Scientist: How does an antibody grip a surface where lysine and arginine offer both charged tips and greasy stems? That is the problem posed by this site on a bacterial HicA family toxin, from a type II toxin-antitoxin system.

The target: MNLVYSCVLCIITHTNSADIIKRLKADGWYRLNTVGSHHQFKHPTKPGKVTVPHPKKDLPEPTLRSIMKQAGLK

The starting antibody Fv: VH: QVQLQESGPGLVKPSETLSLTCAVSGYSISSRYYWGWIRQPPGKGLEWIGSIYASGVTFYNPSLKSRVTISVDTSKNQFSLKLSSVTAADTAVYYCAGGYTPAYGFDNWGQGTLVTVSS VL: QSVLTQPPSVSAAPGQKVTISCSGSSSNIGYEDVSWYQQLPGTAPKKLIYDDNKRPSGIPDRFSGSKSGTSATLGITGLQTGDEADYYCGTTLIGGNYVFGGGTKLEIK

Backbone model:
């Protein structure tokens, strides 16, 4: 499992916040509100909210993983 | 192919409720599509009225929000618009439309139906 | 400003190029994805551009979209008399609402 996840991380390493936001929007997430640098997204059929720090040139890997998990992506 | 068709009365009296239905064919309304109502007064621009998902989540133009209800009937594969307390300013062509995601706007449009508000 | 501003009209000769602007703010055009719509006389609008610069299937590449800062631009090259129409930009707003620009009438002279 580690090698497979390492390849996934290589694909999305150095992902900026704008790219993640575009992926969220393509999946149907819409911007609910913004609190400081934290942009909150909601989905009409998926539970919960997703928070993306923006703008960020390079999202930290733990943050990116958390965003992807909350969005049900990958 | 997705097809949308508006239906409802073409003439509504002032102070009454404008009521329209959009029938969707070629696609299930309970899918992930974003369903909307847009109007266009004669000779004027497009005005977004509101949108709904099959889940019942709604979004309304703030200028109309107090008078608008949009609903979905998944068993009939239809969604509807009610606009209360109409005046002559509500005379317009009314379009129903659908899109994949709000960010990408509206892909599929009905042909539009003129609703006239007149005594 | 949350209102999207377009010039009321533009004109050009057949075969030429035209651009149509859509001006907004950092909270709309500067953040959200822009779509463009064509409305031929007597017809429903048709989406020409989405996600700022992408074309739906069937839209020829002489239609193009771009965005810089808080302004979006629709470009049309090789103008044909059949391009005479009203053109609208549109985008989402914070909270999930939608908005259209005021529209631009393209005249082919």
């Amino acid at each position: 499992m580690n090698l497979v996840y390492s390849c996934v991380l290589c694909i999305i390493t150095h992902t900026n916040s704008a790219d993640i936001i575009k992926r969220l929007k393509a999946d149907g997430w819409y911007r609910l509100n913004t609190v400081g640098s934290h942009h909150q997204f909601k989905h009409p059929t998926k539970p919960g909210k997703v928070t993306v720090p923006h703008p960020k040139k390079d999202l930290p890997e733990p943050t990116l993983r958390s965003i992807m998990k909350q969005a049900g992506l990958k | 192919q997705v097809q949308l068709q508006e239906s409802g009365p073409g003439l509504v009296k002032p102070s009454e409720t404008l009521s329209l239905t959009c029938a969707v064919s070629g696609y299930s309304i309970s899918s992930r599509y974003y369903w909307g109502w847009i109007r266009q007064p004669p000779g004027k621009g497009l005005e977004w009225i509101g949108s709904i998902y099959a889940s019942g989540v709604t979004f309304y133009n703030p200028s109309l929000k107090s008078r608008v209800t949009i609903s979905v009937d998944t068993s009939k594969n239809q969604f509807s618009l009610k606009l209360s307390s109409v005046t002559a300013a509500d005379t317009a062509v009314y379009y129903c439309a659908g899109g994949y995601t709000p960010a990408y706007g509206f892909d599929n449009w009905g042909q539009g139906t003129l609703v006239t508000v007149s005594s | 400003q949350s209102v999207l501003t377009q010039p009321p009209s533009v004109s050009a000769a057949p075969g030429q190029k035209v651009t149509i602007s859509c001006s907004g703010s950092s909270s709309n055009i500067g953040y959200e994805d822009v779509s463009w719509y064509q409305q031929l006389p007597g017809t429903a609008p048709k989406k020409l551009i989405y996600d700022d610069n992408k074309r739906p299937s069937g839209i020829p590449d002489r239609f193009s979209g771009s965005k810089s800062g808080t302004s979006a631009t629709l470009g049309i090259t090789g103008l044909q008399t059949g391009d005479e129409a009203d053109y609208y930009c549109g985008t989402t707003l914070i909270g999930g609402n939608y908005v259209f620009g005021g529209g631009t009438k393209l005249e082919i002279k």

Colleague: Every structure and binding verdict here is computed, not measured. Numbering is sequential along each chain; H: and L: mark the antibody's heavy and light chains, and unprefixed residues are the target's.

Scientist: Good or bad for binding: tryptophan in place of L:Gly96, in CDR-L3?

Colleague: Bad, by prediction. Glycine only grazes Tyr30 and Arg31. The indole rests against Tyr30 and Pro44, but H:Ser55 loses its hydrogen bond to Pro44's backbone, so the bulk may displace a neighbour.

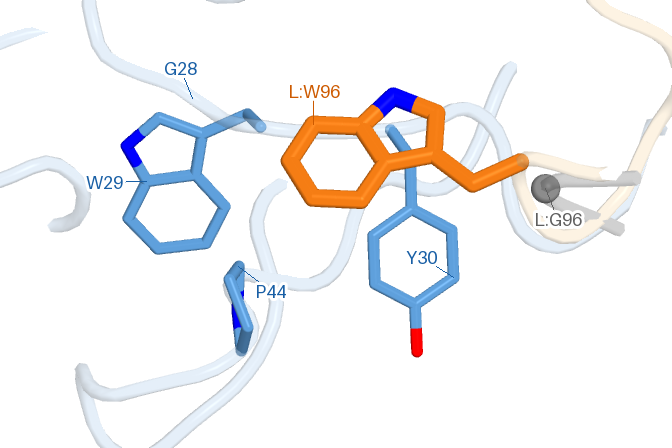
Tryptophan in place of L:Gly96 near Tyr30 and Pro44, with the old residue gray, the new orange and the target blue. In every panel, a dashed line is a polar contact in that particular model; the text counts only contacts that most of the models share.

Scientist: Does tryptophan in place of H:Phe59, in CDR-H2, favour binding or disfavour it?

Colleague: Neither, the prediction suggests. The larger ring keeps Tyr30 and reaches Pro44 without evident benefit. We keep the starting design.

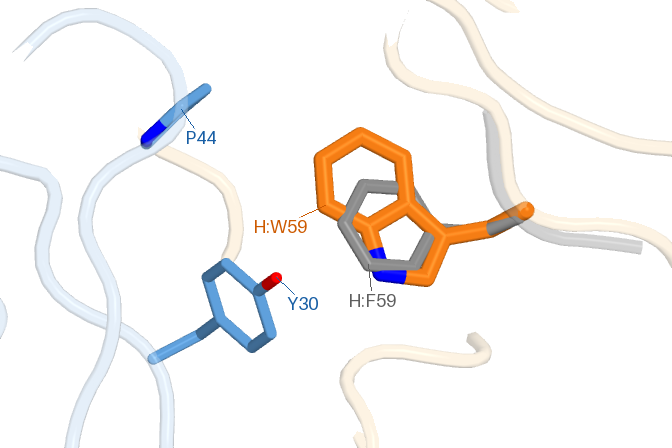
Tryptophan in place of H:Phe59, beside Tyr30 and Pro44.

Scientist: Do proline in place of H:Ala54 and serine in place of L:Asp51 improve binding?

Colleague: Yes, predicted binding goes up, and this becomes the current lead. Position H:54 has no steady target contact either way. Serine, in CDR-L2, gives up a salt bridge to Lys22, while L:Asp33 gains one to Lys25. Three aspartates around Lys22 may have been excessive, or proline may stiffen CDR-H2; neither swap is isolated.

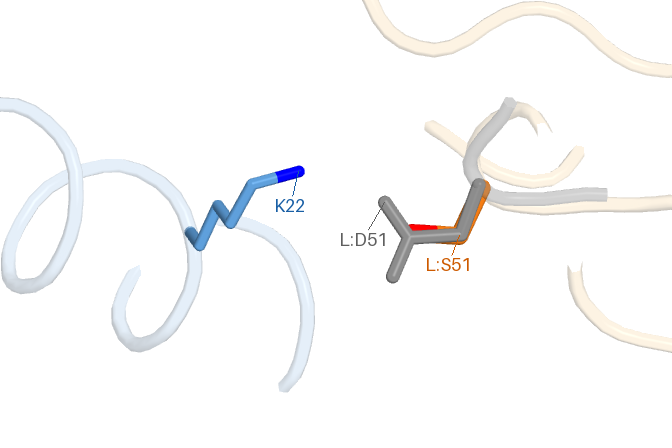
Serine in place of L:Asp51, beside Lys22.

Scientist: With isoleucine in place of L:Asp33 and tryptophan in place of L:Gly96, does it attach better?

Colleague: No, it is modelled to attach less well. Isoleucine trades the Lys25 salt bridge for nonpolar contact with Lys22 and Lys25. Tryptophan spreads over Lys25 and Gly28 through Tyr30, but L:Ile94 leaves Asn33. Both tryptophan variants fare worse, making it a suspect.

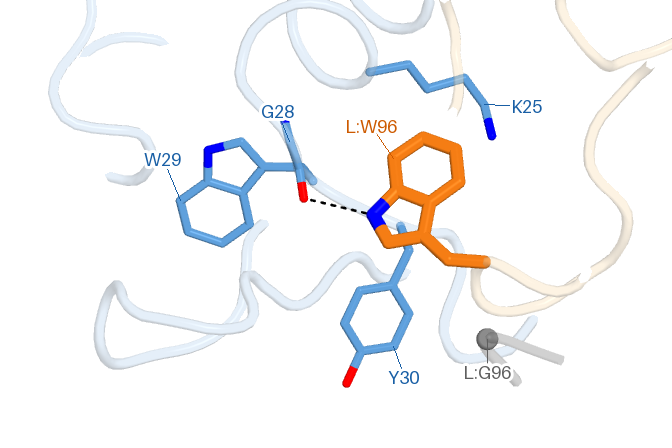
Tryptophan in place of L:Gly96, with Lys25, Gly28, Trp29 and Tyr30.

Scientist: Does isoleucine in place of L:Tyr31, in CDR-L1, enhance affinity over the current lead?

Colleague: Yes, predicted affinity is enhanced, and we carry it forward. Tyrosine's hydrogen bond to His39 goes, but isoleucine retains contact with Ile21, Arg31 and His39, keeps the backbone bond to Lys25 and adds His54. A compact, branched hydrophobe apparently fits this patch better.

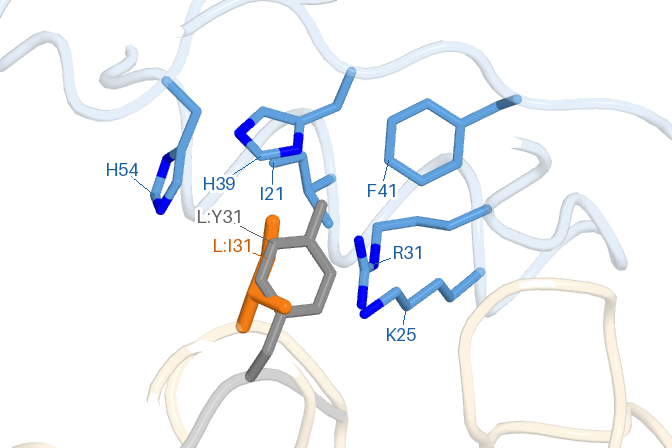
Isoleucine in place of L:Tyr31, among Ile21, Arg31, His39 and His54.

Scientist: Good or bad: glutamate in place of H:Ala103, tryptophan in place of L:Asp33, asparagine in place of L:Ser51 and tyrosine in place of L:Ile94?

Colleague: Very bad, as computed. Glutamate lies against Lys25 without pairing charges, tryptophan forfeits a Lys22 salt bridge, and asparagine makes no steady contact. Tyrosine holds only Asn33, where isoleucine also covered Arg31 and Leu32. Any of these could contribute.

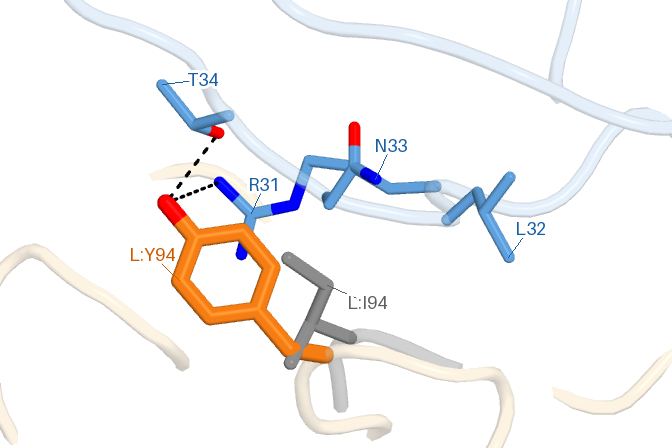
Tyrosine in place of L:Ile94, along Arg31 through Thr34.

Scientist: Is binding favoured by glycines in place of H:Tyr53 and L:Ser27, asparagine in place of L:Asp33 and glutamate in place of L:Asp52?

Colleague: It is strongly disfavoured in the prediction. The original residues touched Pro44, hydrogen-bonded to Arg31 and made salt bridges to Lys22. No reliable pose emerges, so new contacts can't explain the drop.

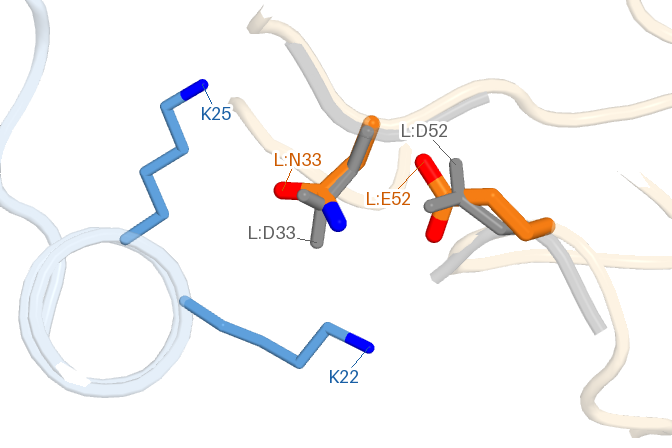
Asparagine in place of L:Asp33 and glutamate in place of L:Asp52, with Lys22 and Lys25.

Scientist: Does serine in place of L:Asp52 make it bind better?

Colleague: No, it is expected to bind worse. The Lys22 salt bridge disappears and serine finds no steady partner. Unlike its neighbour at L:51, this carboxylate seems worth keeping.

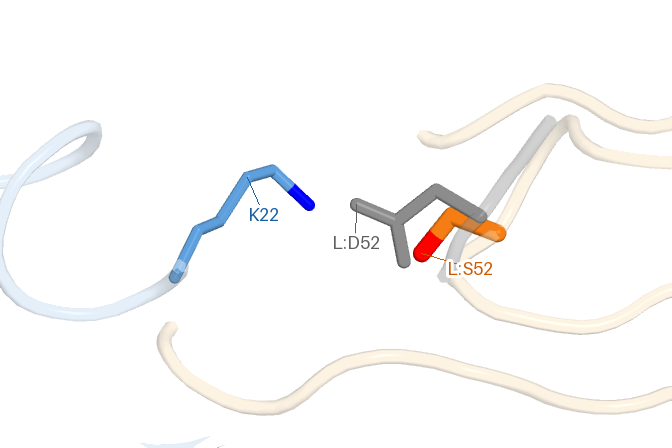
Serine in place of L:Asp52, near Lys22.

Scientist: Does it attach better with tyrosine in place of L:Ser51?

Colleague: No, far less well in the model. Like serine, tyrosine only brushes Lys22. It also skims Ala26, which H:Thr101 and H:Tyr104 both lose, suggesting that the ring crowds CDR-H3 off the helix.

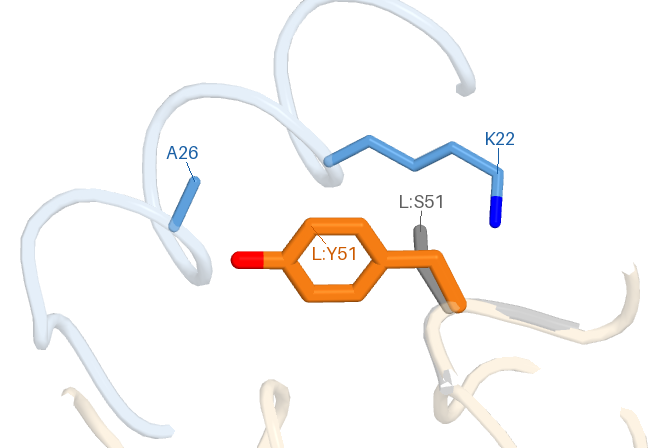
Tyrosine in place of L:Ser51, near Lys22 and Ala26.

Scientist: Is affinity enhanced by phenylalanine in place of H:Arg32, glycine in place of H:Thr101, aspartate in place of H:Ala103 and tyrosine in place of L:Ile31?

Colleague: No, computed affinity is greatly diminished. Aspartate gains a Lys25 salt bridge, but the pose shifts and L:Asp52 loses Lys22. Phenylalanine makes no steady contact, glycine gives up Lys25 and Ala26, and tyrosine misses Ile21 and His54. The new ion pair apparently can't compensate.

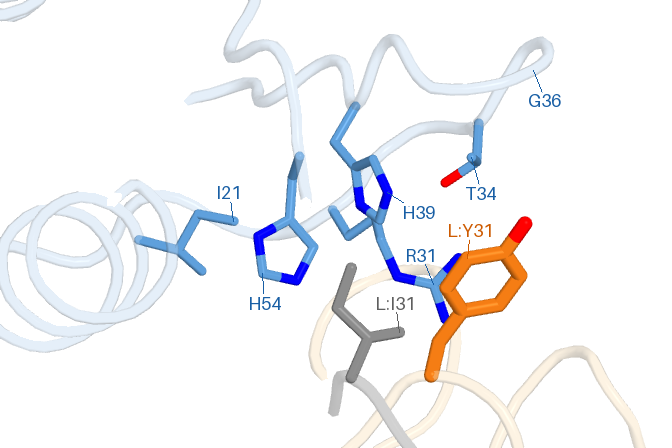
Tyrosine in place of L:Ile31, with Ile21, Arg31, His39 and His54.

Scientist: Good or bad: leucine in place of H:Trp35, isoleucine in place of H:Tyr53, and valines in place of H:Tyr100 and H:Thr101?

Colleague: Good, by prediction, making this the current lead. H:Leu35 and H:Val100 have no steady target contact, and isoleucine keeps Pro44. H:Val101 exchanges threonine's hold on Lys25 and Ala26 for Gly28, while H:Pro102 gains Tyr30. CDR-H3 may settle more snugly, though no single swap earns the credit.

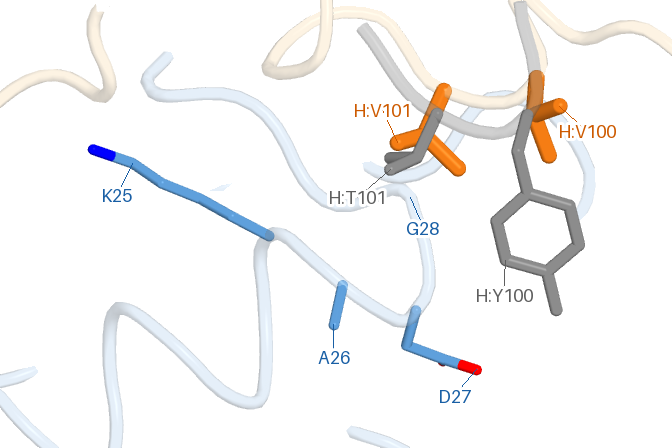
Valines in place of H:Tyr100 and H:Thr101, beside Lys25 through Gly28.

Scientist: Do glycines in place of H:Val101 and L:Ile31, isoleucine in place of H:Tyr104 and valine in place of L:Ile94 favour binding?

Colleague: They heavily disfavour predicted binding. H:Ile104 still reaches Ala26, but the other swaps loosen contact with Gly28, His39, His54 and the strand from Arg31 to Thr34. Trimming so much nonpolar surface probably leaves gaps.

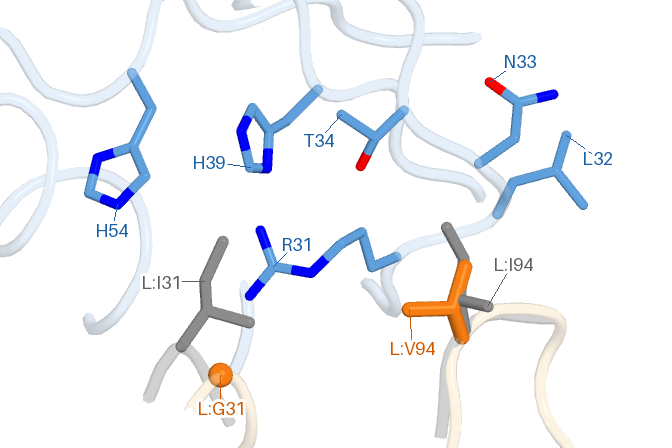
Glycine in place of L:Ile31 and valine in place of L:Ile94, with Arg31, Leu32, His39 and His54.

Scientist: Do arginine in place of L:Ser27 and glycine in place of L:Ser51 improve binding?

Colleague: No, modelled binding is worse. Arginine drops the backbone bond to Arg31 and merely skims Thr34. In the current lead, L:Ser51 hydrogen-bonds to Lys22, which glycine fails to do. Either loss could matter.

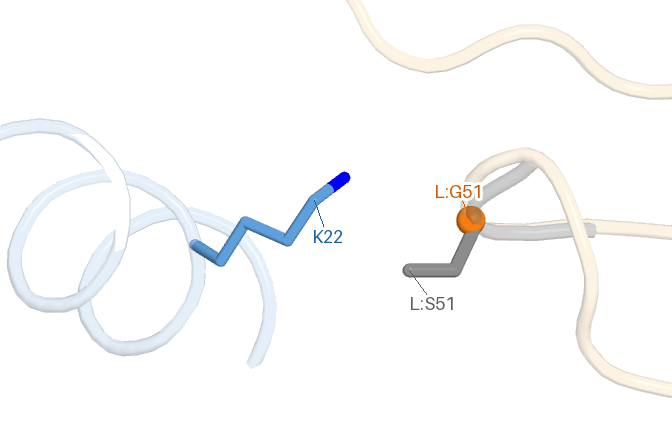
Glycine in place of L:Ser51, beside Lys22.

Scientist: Does it attach better with leucines in place of H:Ile53 and H:Tyr104, tyrosine in place of L:Leu93 and threonine in place of L:Ile94?

Colleague: No, predicted attachment is much weaker. H:Leu53 keeps Pro44 and L:Tyr93 still only grazes Arg31, but H:Leu104 loses Ala26. Threonine replaces broad contact along the strand with a hydrogen bond to Arg31, probably a poor trade.

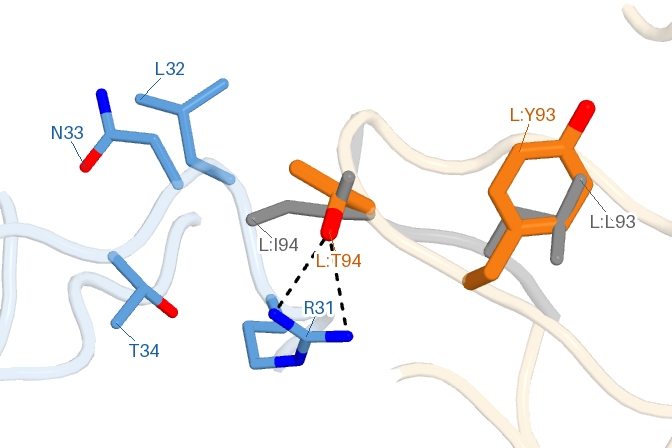
Threonine in place of L:Ile94 and tyrosine in place of L:Leu93, along Arg31 through Thr34.

Scientist: Does asparagine in place of L:Ser27 enhance affinity?

Colleague: No, expected affinity is comparable. The backbone bond to Arg31 goes with nothing replacing it, so it looks dispensable. Serine stays.

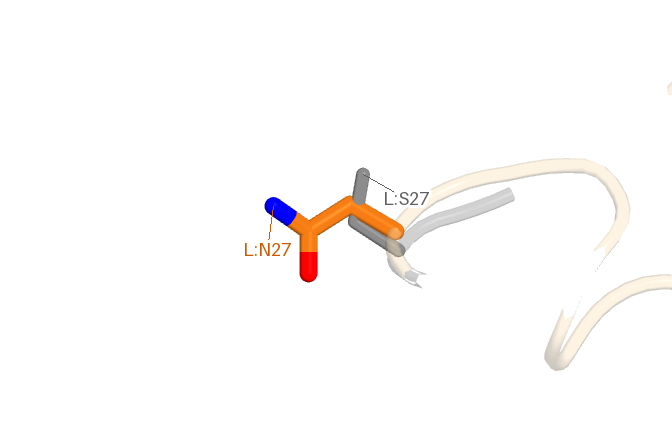
Asparagine in place of L:Ser27, with no target residue close enough to draw.

Scientist: Good or bad: phenylalanine in place of H:Tyr33 and arginine in place of L:Glu32?

Colleague: Very bad, the prediction says. Tyrosine lay against Pro44 and Thr45, and glutamate bridged Lys25 and Arg31. The variant has no dependable pose, but a positive charge between those basic residues would plausibly be repelled.

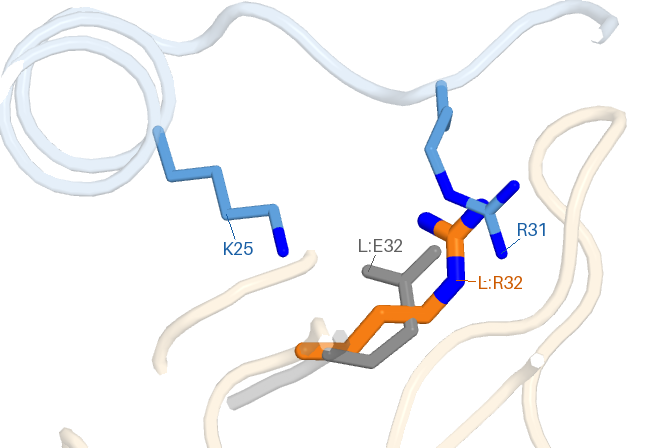
Arginine in place of L:Glu32, overlaid on the earlier pose with Lys25 and Arg31.

Scientist: Does phenylalanine in place of H:Tyr33, with leucine in place of L:Asp33, favour binding or disfavour it?

Colleague: Neither, as modelled, so the current lead stands. Phenylalanine lets go of Pro44 and Thr45, while leucine swaps the Lys22 salt bridge for contact with Lys22 and Lys25, presumably along their stems. Since phenylalanine is tolerated here, the charge reversal likely caused the previous round's drop.

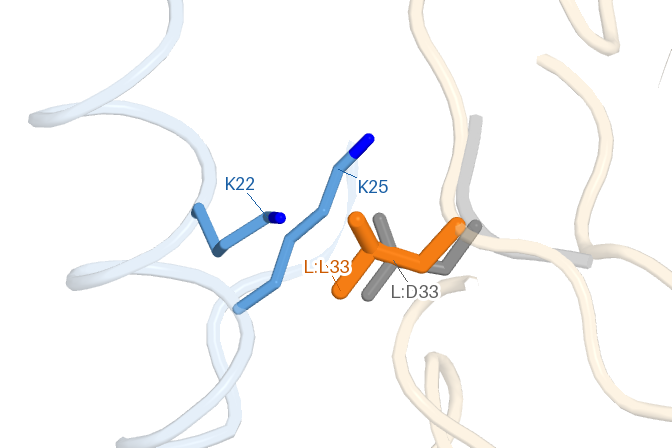
Leucine in place of L:Asp33, beside Lys22 and Lys25.

Scientist: Which design comes out best?

Colleague: The one carrying H:Leu35, H:Ile53, H:Pro54, H:Val100, H:Val101, L:Ile31 and L:Ser51. It is predicted to bind far better than the start, with a confidently modelled interface.

Its sequence: VH: QVQLQESGPGLVKPSETLSLTCAVSGYSISSRYYLGWIRQPPGKGLEWIGSIIPSGVTFYNPSLKSRVTISVDTSKNQFSLKLSSVTAADTAVYYCAGGVVPAYGFDNWGQGTLVTVSS VL: QSVLTQPPSVSAAPGQKVTISCSGSSSNIGIEDVSWYQQLPGTAPKKLIYSDNKRPSGIPDRFSGSKSGTSATLGITGLQTGDEADYYCGTTLIGGNYVFGGGTKLEIK

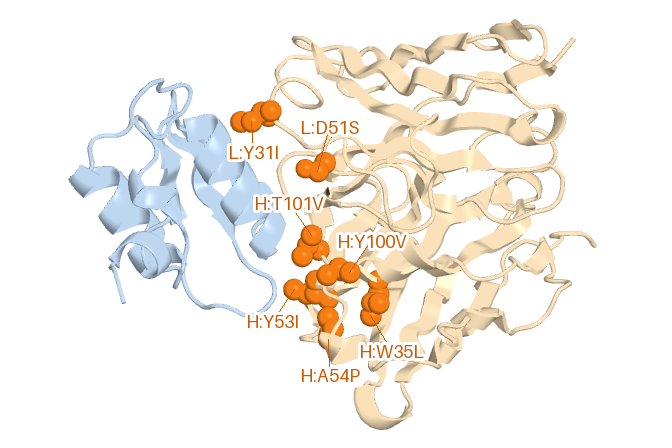
The final complex, with the target pale blue, the binder pale orange and the changed side chains as orange spheres.

Scientist: So what does this target want from a binder?

Colleague: The predictions favour well-placed acids: L:Glu32 between Lys25 and Arg31, and L:Asp52 at Lys22, with a small, polar serine at L:51. Charge seems optional at L:33, where leucine is tolerated in combination.

They also favour branched hydrophobes: L:Ile31 against Arg31, His39 and His54, and L:Ile94 along the strand. In the heavy chain, H:Val101 and H:Pro102 cover Gly28, H:Ala103 meets Lys25, H:Tyr104 meets Ala26, H:Phe59 meets Tyr30 and H:Ile53 meets Pro44, although most of that evidence comes from grouped swaps.

They argue against large rings at L:51 and L:96, a positive charge at L:32, and stripping side chains from the nonpolar contacts. An added contact seems to help only when it leaves the surrounding fit intact.